Researcher: The target is a nitroreductase family deazaflavin-dependent oxidoreductase from Gordonia.

Target sequence: MELPATLARVNKRLTNPIQRLWAPHLAPWAMVEHTGRSSGRRYRTPVLAWAGGDTLAVVLAYGRDTDWVRNVLAAGGCDITRRGKHFHLMRPRIIPADSPDVVRGARPFASAFAWVLIGTLEPA

Starting minibinder: HKSPLEEAIEELEEIADEFEREIEADADAGASPKFIHSARQFLAYLRNDIREAKRALSQGNPGATIAYLVSAFQFAFYLYLARKRSRQ

The predicted pose of the binder on its target:
């Protein structure tokens, strides 16, 4: 499959004035706002996430060593926009994808990868 | 002529069909059941987003159409990453 080229063609056909409406509003996507460790600049990263009770589980499809993960862990939290609502993610931590602590809804998706980031959602 | 949104829907349908064939071939070749279950869940979300994009388009709602297409695109990419990892 020539998937990367096909995905690029699809992306070029979608003018992206609505991209800011996608991840913050369309479950199971969420938007993470995080601050660069060196730059101090704020960044927005779309993520795949499920909630159970107050716990949010984020599938780490790109692994645990990405900039956004490092920023969130360094700051001890981040801002989350999910289903059109704003939260603070508290006590972020990485757990194995097969951990029983992975939110139930995330488990089928997390199992394709090695790691999950979990934390506690508090209304902003 | 088909609109760009209709063309994007058709391309994503072709992508979903190809993923389905590849997942079933992986299953026939003995890929782990855990991976196959996960891959089928990603594919189900991809196909649901395509279905919702078609509905939104037929309702004259291009904003919702685009939102579902972007979501579908991301599920396709996640499925691609999952399969790439499984083959390592």

All structures and binding outcomes here are computer predictions rather than measurements.

The first trial is V70Y, where the binder's valine touches target Leu14 and Trp22. What happens?

Modeller: The change is predicted to stabilize the complex, and this becomes the running best. Tyrosine keeps both contacts and hydrogen bonds to target Gln19, probably helped by its longer reach and polar tip.

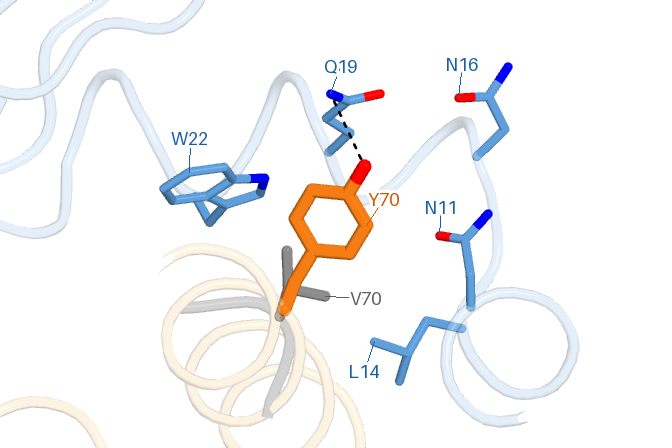
V70Y near target Leu14, Gln19 and Trp22, with the old side chain gray, the new one orange and target residues blue. Here and below, any dashes link polar atoms that lie close in one sampled model; some don't hold up in repeat predictions, and the text doesn't count them.

Researcher: What about E22Q with F42M? Binder Glu22 grazes target Met1, while Phe42, on the second helix, rests against target Leu48, Phe109 and Phe113.

Modeller: The pair is predicted to destabilize the complex greatly and is dropped. Gln22 brushes target Leu3, and Met42 keeps the phenylalanines but loses Leu48. A flexible methionine may fill this hydrophobic patch less well than a ring.

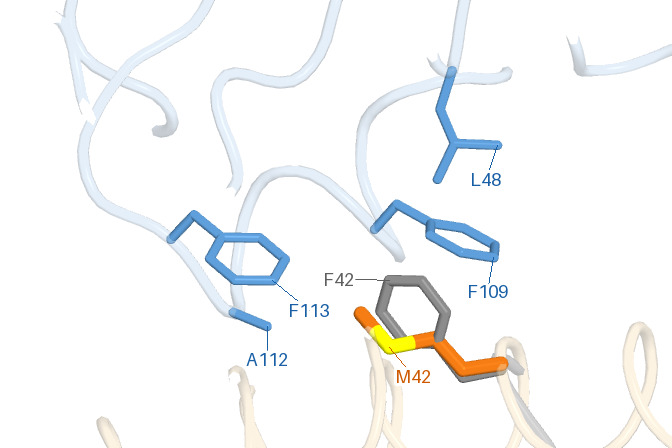
F42M beside target Leu48, Phe109 and Phe113.

Researcher: Suppose E22Q comes with F77V instead. Phe77, on the binder's third helix, contacts target Leu7 and Tyr62.

Modeller: This combination is predicted to stabilize the complex, so both changes carry forward. Gln22 has no lasting contact, and Val77 only skims Tyr62. The contacts don't explain the gain, though the result points to F42M as the previous trial's likelier problem.

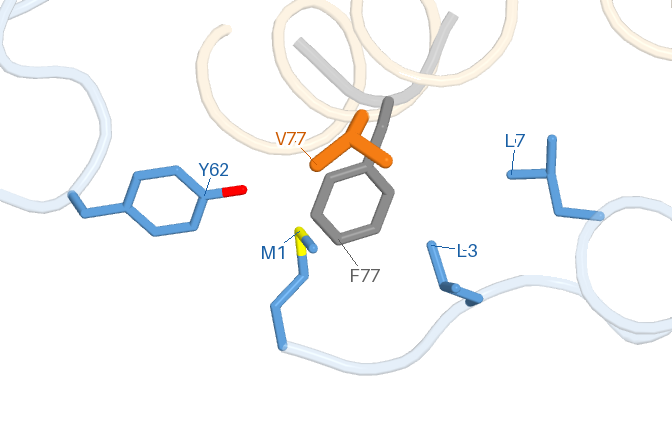
F77V near target Leu7 and Tyr62.

Researcher: How do E7I and Q74D fare? Binder Glu7 forms a salt bridge with target Arg13, and Gln74 lies against target Trp22 and Trp29.

Modeller: They are predicted to destabilize the complex, and neither stays. Ile7 still touches Arg13 but cannot pair with its charge, while Asp74 places a charge against both tryptophans. Either the lost bridge or partial burial of that charge could be responsible.

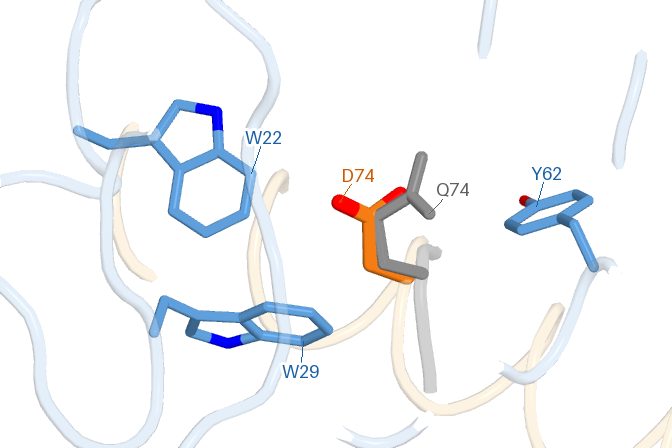
Q74D beside target Trp22 and Trp29.

Researcher: And F75I alone? The binder's ring meets target Pro28, Trp29 and Leu48.

Modeller: Isoleucine is predicted to destabilize the complex, so Phe75 remains. The Pro28 contact disappears, as does one between binder Leu81 and target Phe113. Hydrophobicity alone seems insufficient here, and the ring's reach and flat shape probably matter.

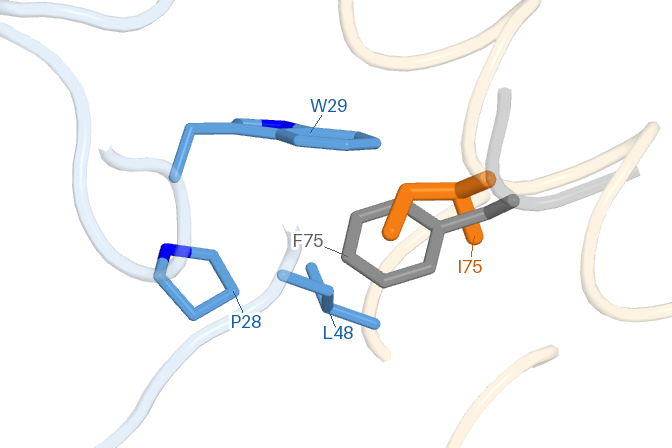
F75I with target Pro28, Trp29 and Leu48.

Researcher: The next trial combines I66W and Y70S. In the running best, Ile66 touches target Gln19, and Tyr70 touches target Leu14 and Trp22.

Modeller: Together they are predicted to stabilize the complex, giving a new running best. Trp66 contacts all three target residues and hydrogen bonds to the Leu14 backbone, while Ser70 keeps Trp22. The positions are one helical turn apart, so the small serine may make room for tryptophan to take over the tyrosine's role. Neither change can be credited alone.

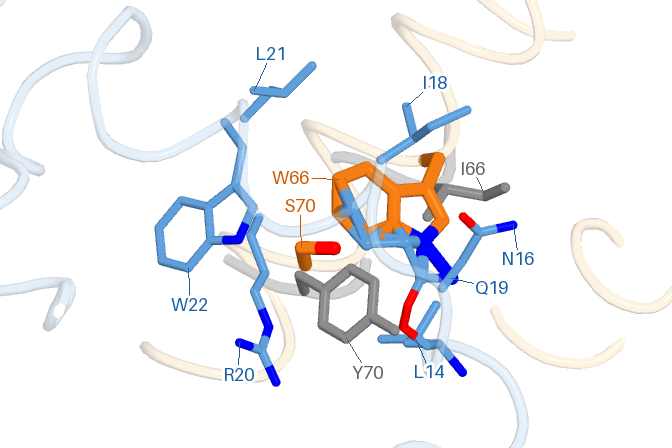
I66W and Y70S near target Leu14, Gln19 and Trp22.

Researcher: What of E11G with F42W? Binder Glu11 forms salt bridges with target Arg9 and Arg13, and Phe42 still sits against target Leu48, Phe109 and Phe113.

Modeller: The prediction is a large destabilization, and both are discarded. Gly11 loses the bridges and may loosen the first helix. Trp42 keeps its neighbours and adds a hydrogen bond to the Phe109 backbone, but binder Leu81 loses target Ala61 and Phe113. The larger ring might disturb nearby packing, though its effect can't be separated from glycine's.

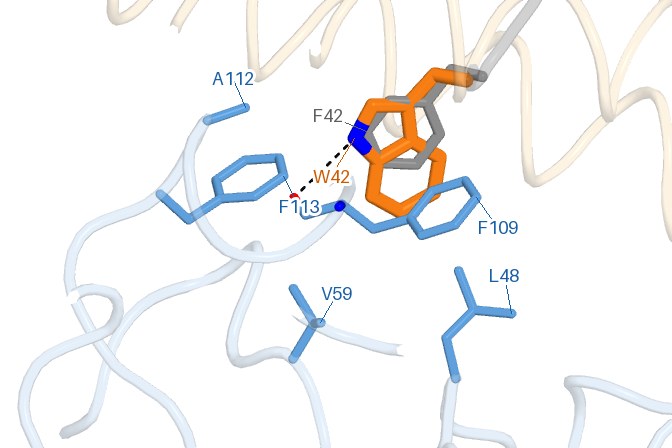
F42W among target Leu48, Phe109 and Phe113.

Researcher: Binder Ala82 touches target Phe113. What does A82N do?

Modeller: By itself, it is predicted to destabilize the complex severely, so alanine stays. Asn82 contacts target Ala112 instead, binder Phe42 loses target Leu48, and binder Leu81 loses target Ala61 and Phe113. A larger, polar side chain probably prevents a close fit against this hydrophobic surface.

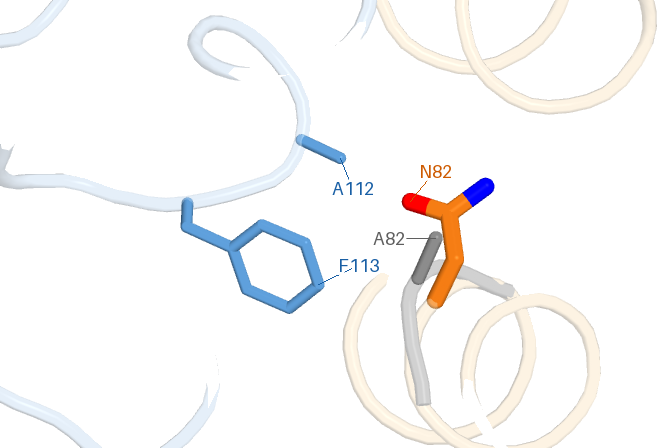
A82N beside target Ala112 and Phe113.

Researcher: Take W66F with L69W. Both binder residues contact target Leu14, with Trp66 also bonding to its backbone and reaching target Gln19 and Trp22.

Modeller: These are predicted to destabilize the complex sharply and are set aside. Phe66 touches only target Ile18, Trp69 finds no consistent partner, and salt bridges from binder Glu7 to target Arg13 and binder Glu11 to target Arg9 vanish. Tryptophan may be too bulky for the leucine's place, and phenylalanine's ring cannot donate the hydrogen bond.

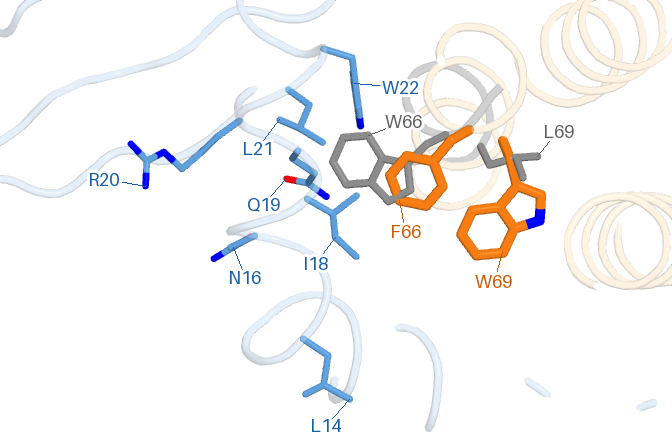
W66F and L69W near target Leu14, Ile18 and Trp22.

Researcher: How about E11D and Y78I? Binder Glu11 pairs with those two arginines, and Tyr78 lies on target Trp29, Leu48 and Ala61.

Modeller: The running best holds, as this pair is predicted to destabilize the complex. Asp11 bridges to Arg9 only. Ile78 retains the tyrosine's partners and adds target Phe113, while binder Leu81 loses Ala61 and Phe113. The shorter acid, the rearranged packing or both may account for it.

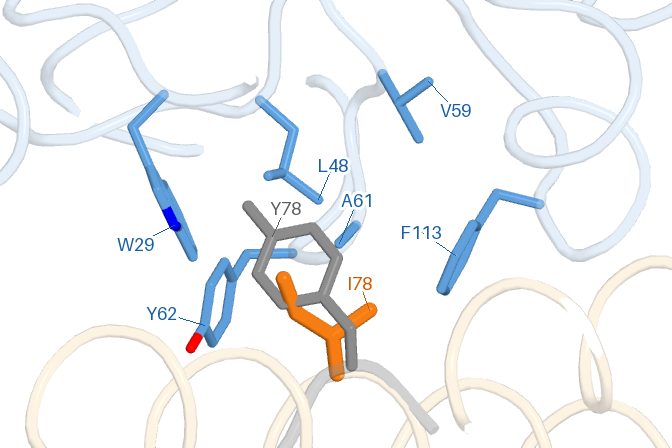
Y78I with target Trp29, Leu48, Ala61 and Phe113.

Researcher: What follows from L12D with F42I? Binder Leu12 touches target Val10, and Phe42 occupies the target's Leu48, Phe109 and Phe113 patch.

Modeller: A strong destabilization is predicted, so neither is kept. Ile42 holds only Phe109. Asp12 gains a salt bridge to target Arg13, but binder Glu7 loses its own. The design seems to give up hydrophobic packing while merely trading one bridge for another.

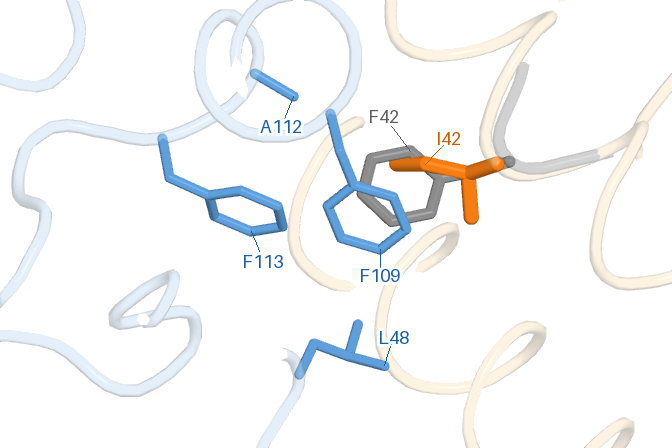
F42I near target Leu48, Phe109 and Phe113.

Researcher: And E18M with Y78R? Binder Glu18 contacts target Met1 and Leu3, while Tyr78 covers target Trp29, Leu48 and Ala61.

Modeller: They are predicted to destabilize the complex greatly and go no further. The variant cannot be placed reliably on the target, so its contacts are unknown. Putting arginine's charge among hydrophobic residues is a plausible cause, but E18M may contribute.

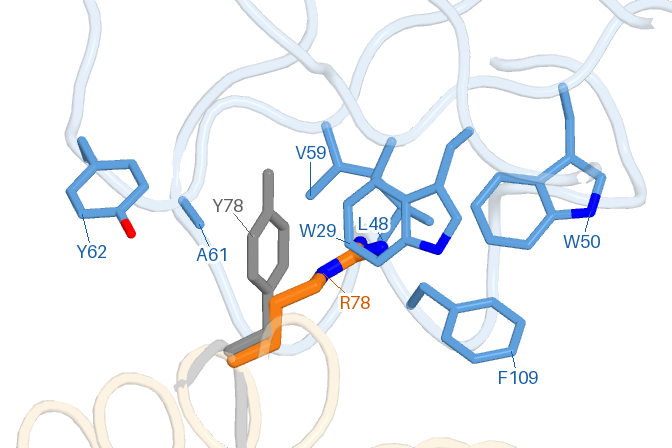
Y78R, laid onto the earlier design's pose, near target Trp29, Leu48 and Ala61.

Researcher: Another trial pairs E11T with W66V. Binder Glu11 bridges to target Arg9 and Arg13, and Trp66 spans target Leu14, Gln19 and Trp22.

Modeller: This is predicted to destabilize the complex, leaving the running best unchanged. Thr11 touches only target Val10, and Val66 only Gln19. Losing the salt bridges, the backbone hydrogen bond or the broad ring surface could each be costly.

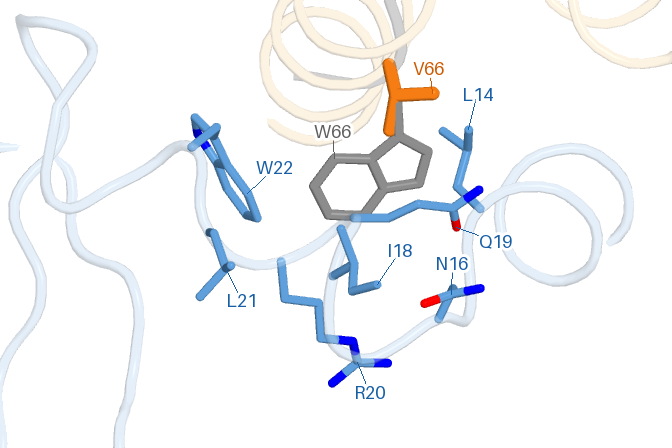
W66V beside target Leu14, Gln19 and Trp22.

Researcher: What happens with Y45L and A82W? Binder Tyr45 touches target Pro28 and Phe109, and Ala82 sits against target Phe113.

Modeller: The complex is predicted to be heavily destabilized, and both changes are dropped. Leu45 loses Pro28. Trp82 leaves Phe113 and hydrogen bonds to the backbone of target Ala112, while binder Arg85 loses its bond there and binder Leu81 again loses packing. The resemblance to A82N suggests crowding at position 82, though Y45L may add to the cost.

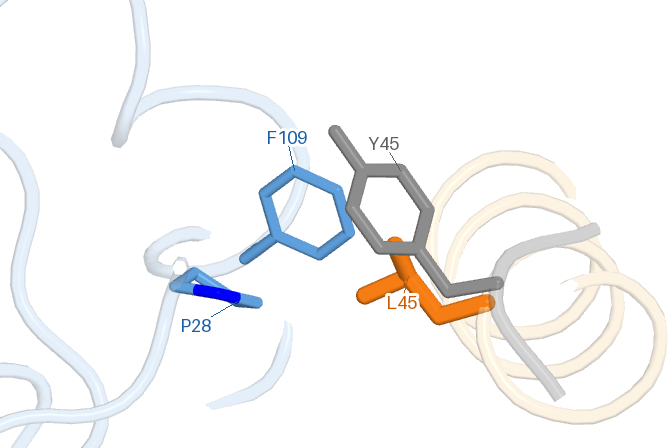
Y45L with target Pro28 and Phe109.

Researcher: And Y45F with Y68N? Binder Tyr45 has those same two partners, and Tyr68 rests on target Leu26.

Modeller: Predicted stability is essentially unchanged, so the running best stays. Phe45 keeps target Pro28 and Phe109, suggesting that the ring matters more than the hydroxyl. Asn68 hardly reaches Leu26, so that contact may contribute little.

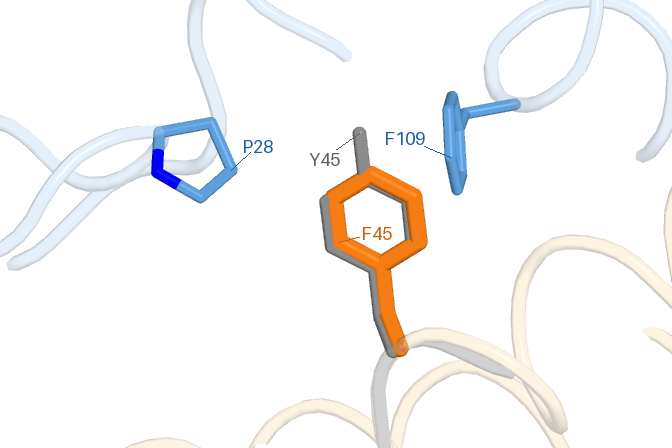
Y45F beside target Pro28 and Phe109.

Researcher: What about W66F with A67M? Binder Trp66 contacts target Leu14, Gln19 and Trp22, while Ala67 just brushes target Trp22 and Leu26.

Modeller: The pair is predicted to leave the complex about as stable as before, and isn't adopted. Phe66 touches target Leu14 and Asn16 without the hydrogen bond, and Met67 settles against Trp22. Methionine may compensate for the smaller ring. This also makes L69W the likelier problem in the earlier W66F trial.

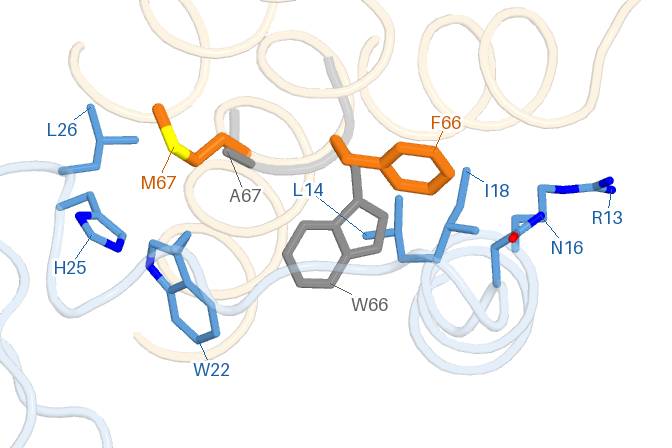
W66F and A67M near target Leu14, Asn16 and Trp22.

Researcher: Which design is best overall?

Modeller: The one carrying E22Q, I66W, V70S and F77V, which together are predicted to stabilize the complex greatly relative to the start.

Final sequence: HKSPLEEAIEELEEIADEFERQIEADADAGASPKFIHSARQFLAYLRNDIREAKRALSQGNPGATWAYLSSAFQFAVYLYLARKRSRQ

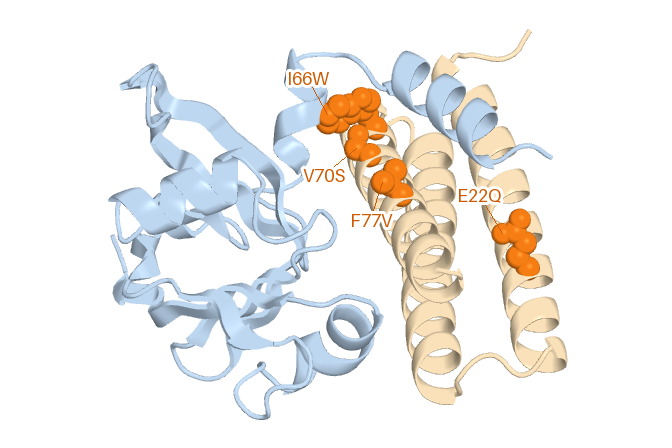
The whole final complex, with the target pale blue, the binder pale orange and side chains that differ from the start as orange spheres.

Researcher: What does this target want from a binder?

Modeller: The predictions favor aromatic residues at binder positions 42, 45, 75 and 78, covering the target's hydrophobic surface of Pro28, Trp29, Leu48, Phe109 and Phe113. They also favor a small alanine at 82, beside a Leu81 that reaches target Phe113. Single changes support Phe75 and Ala82, while the other preferences are inferred from pairs and contacts.

Near target Leu14 and Trp22, the predictions favor a large ring from the binder, either Tyr70 or, better, Trp66 with Ser70, alongside Leu69. On the first helix, they favor glutamates at 7 and 11 facing the target's arginines, and a hydrophobic residue at 12.

They argue against extra bulk at 82 and probably 69, replacing Phe42 or Phe75, shortening or removing those glutamates, and probably placing charge at 74 or 78. A new hydrogen bond or salt bridge is not expected to rescue a design that loses the surrounding hydrophobic fit.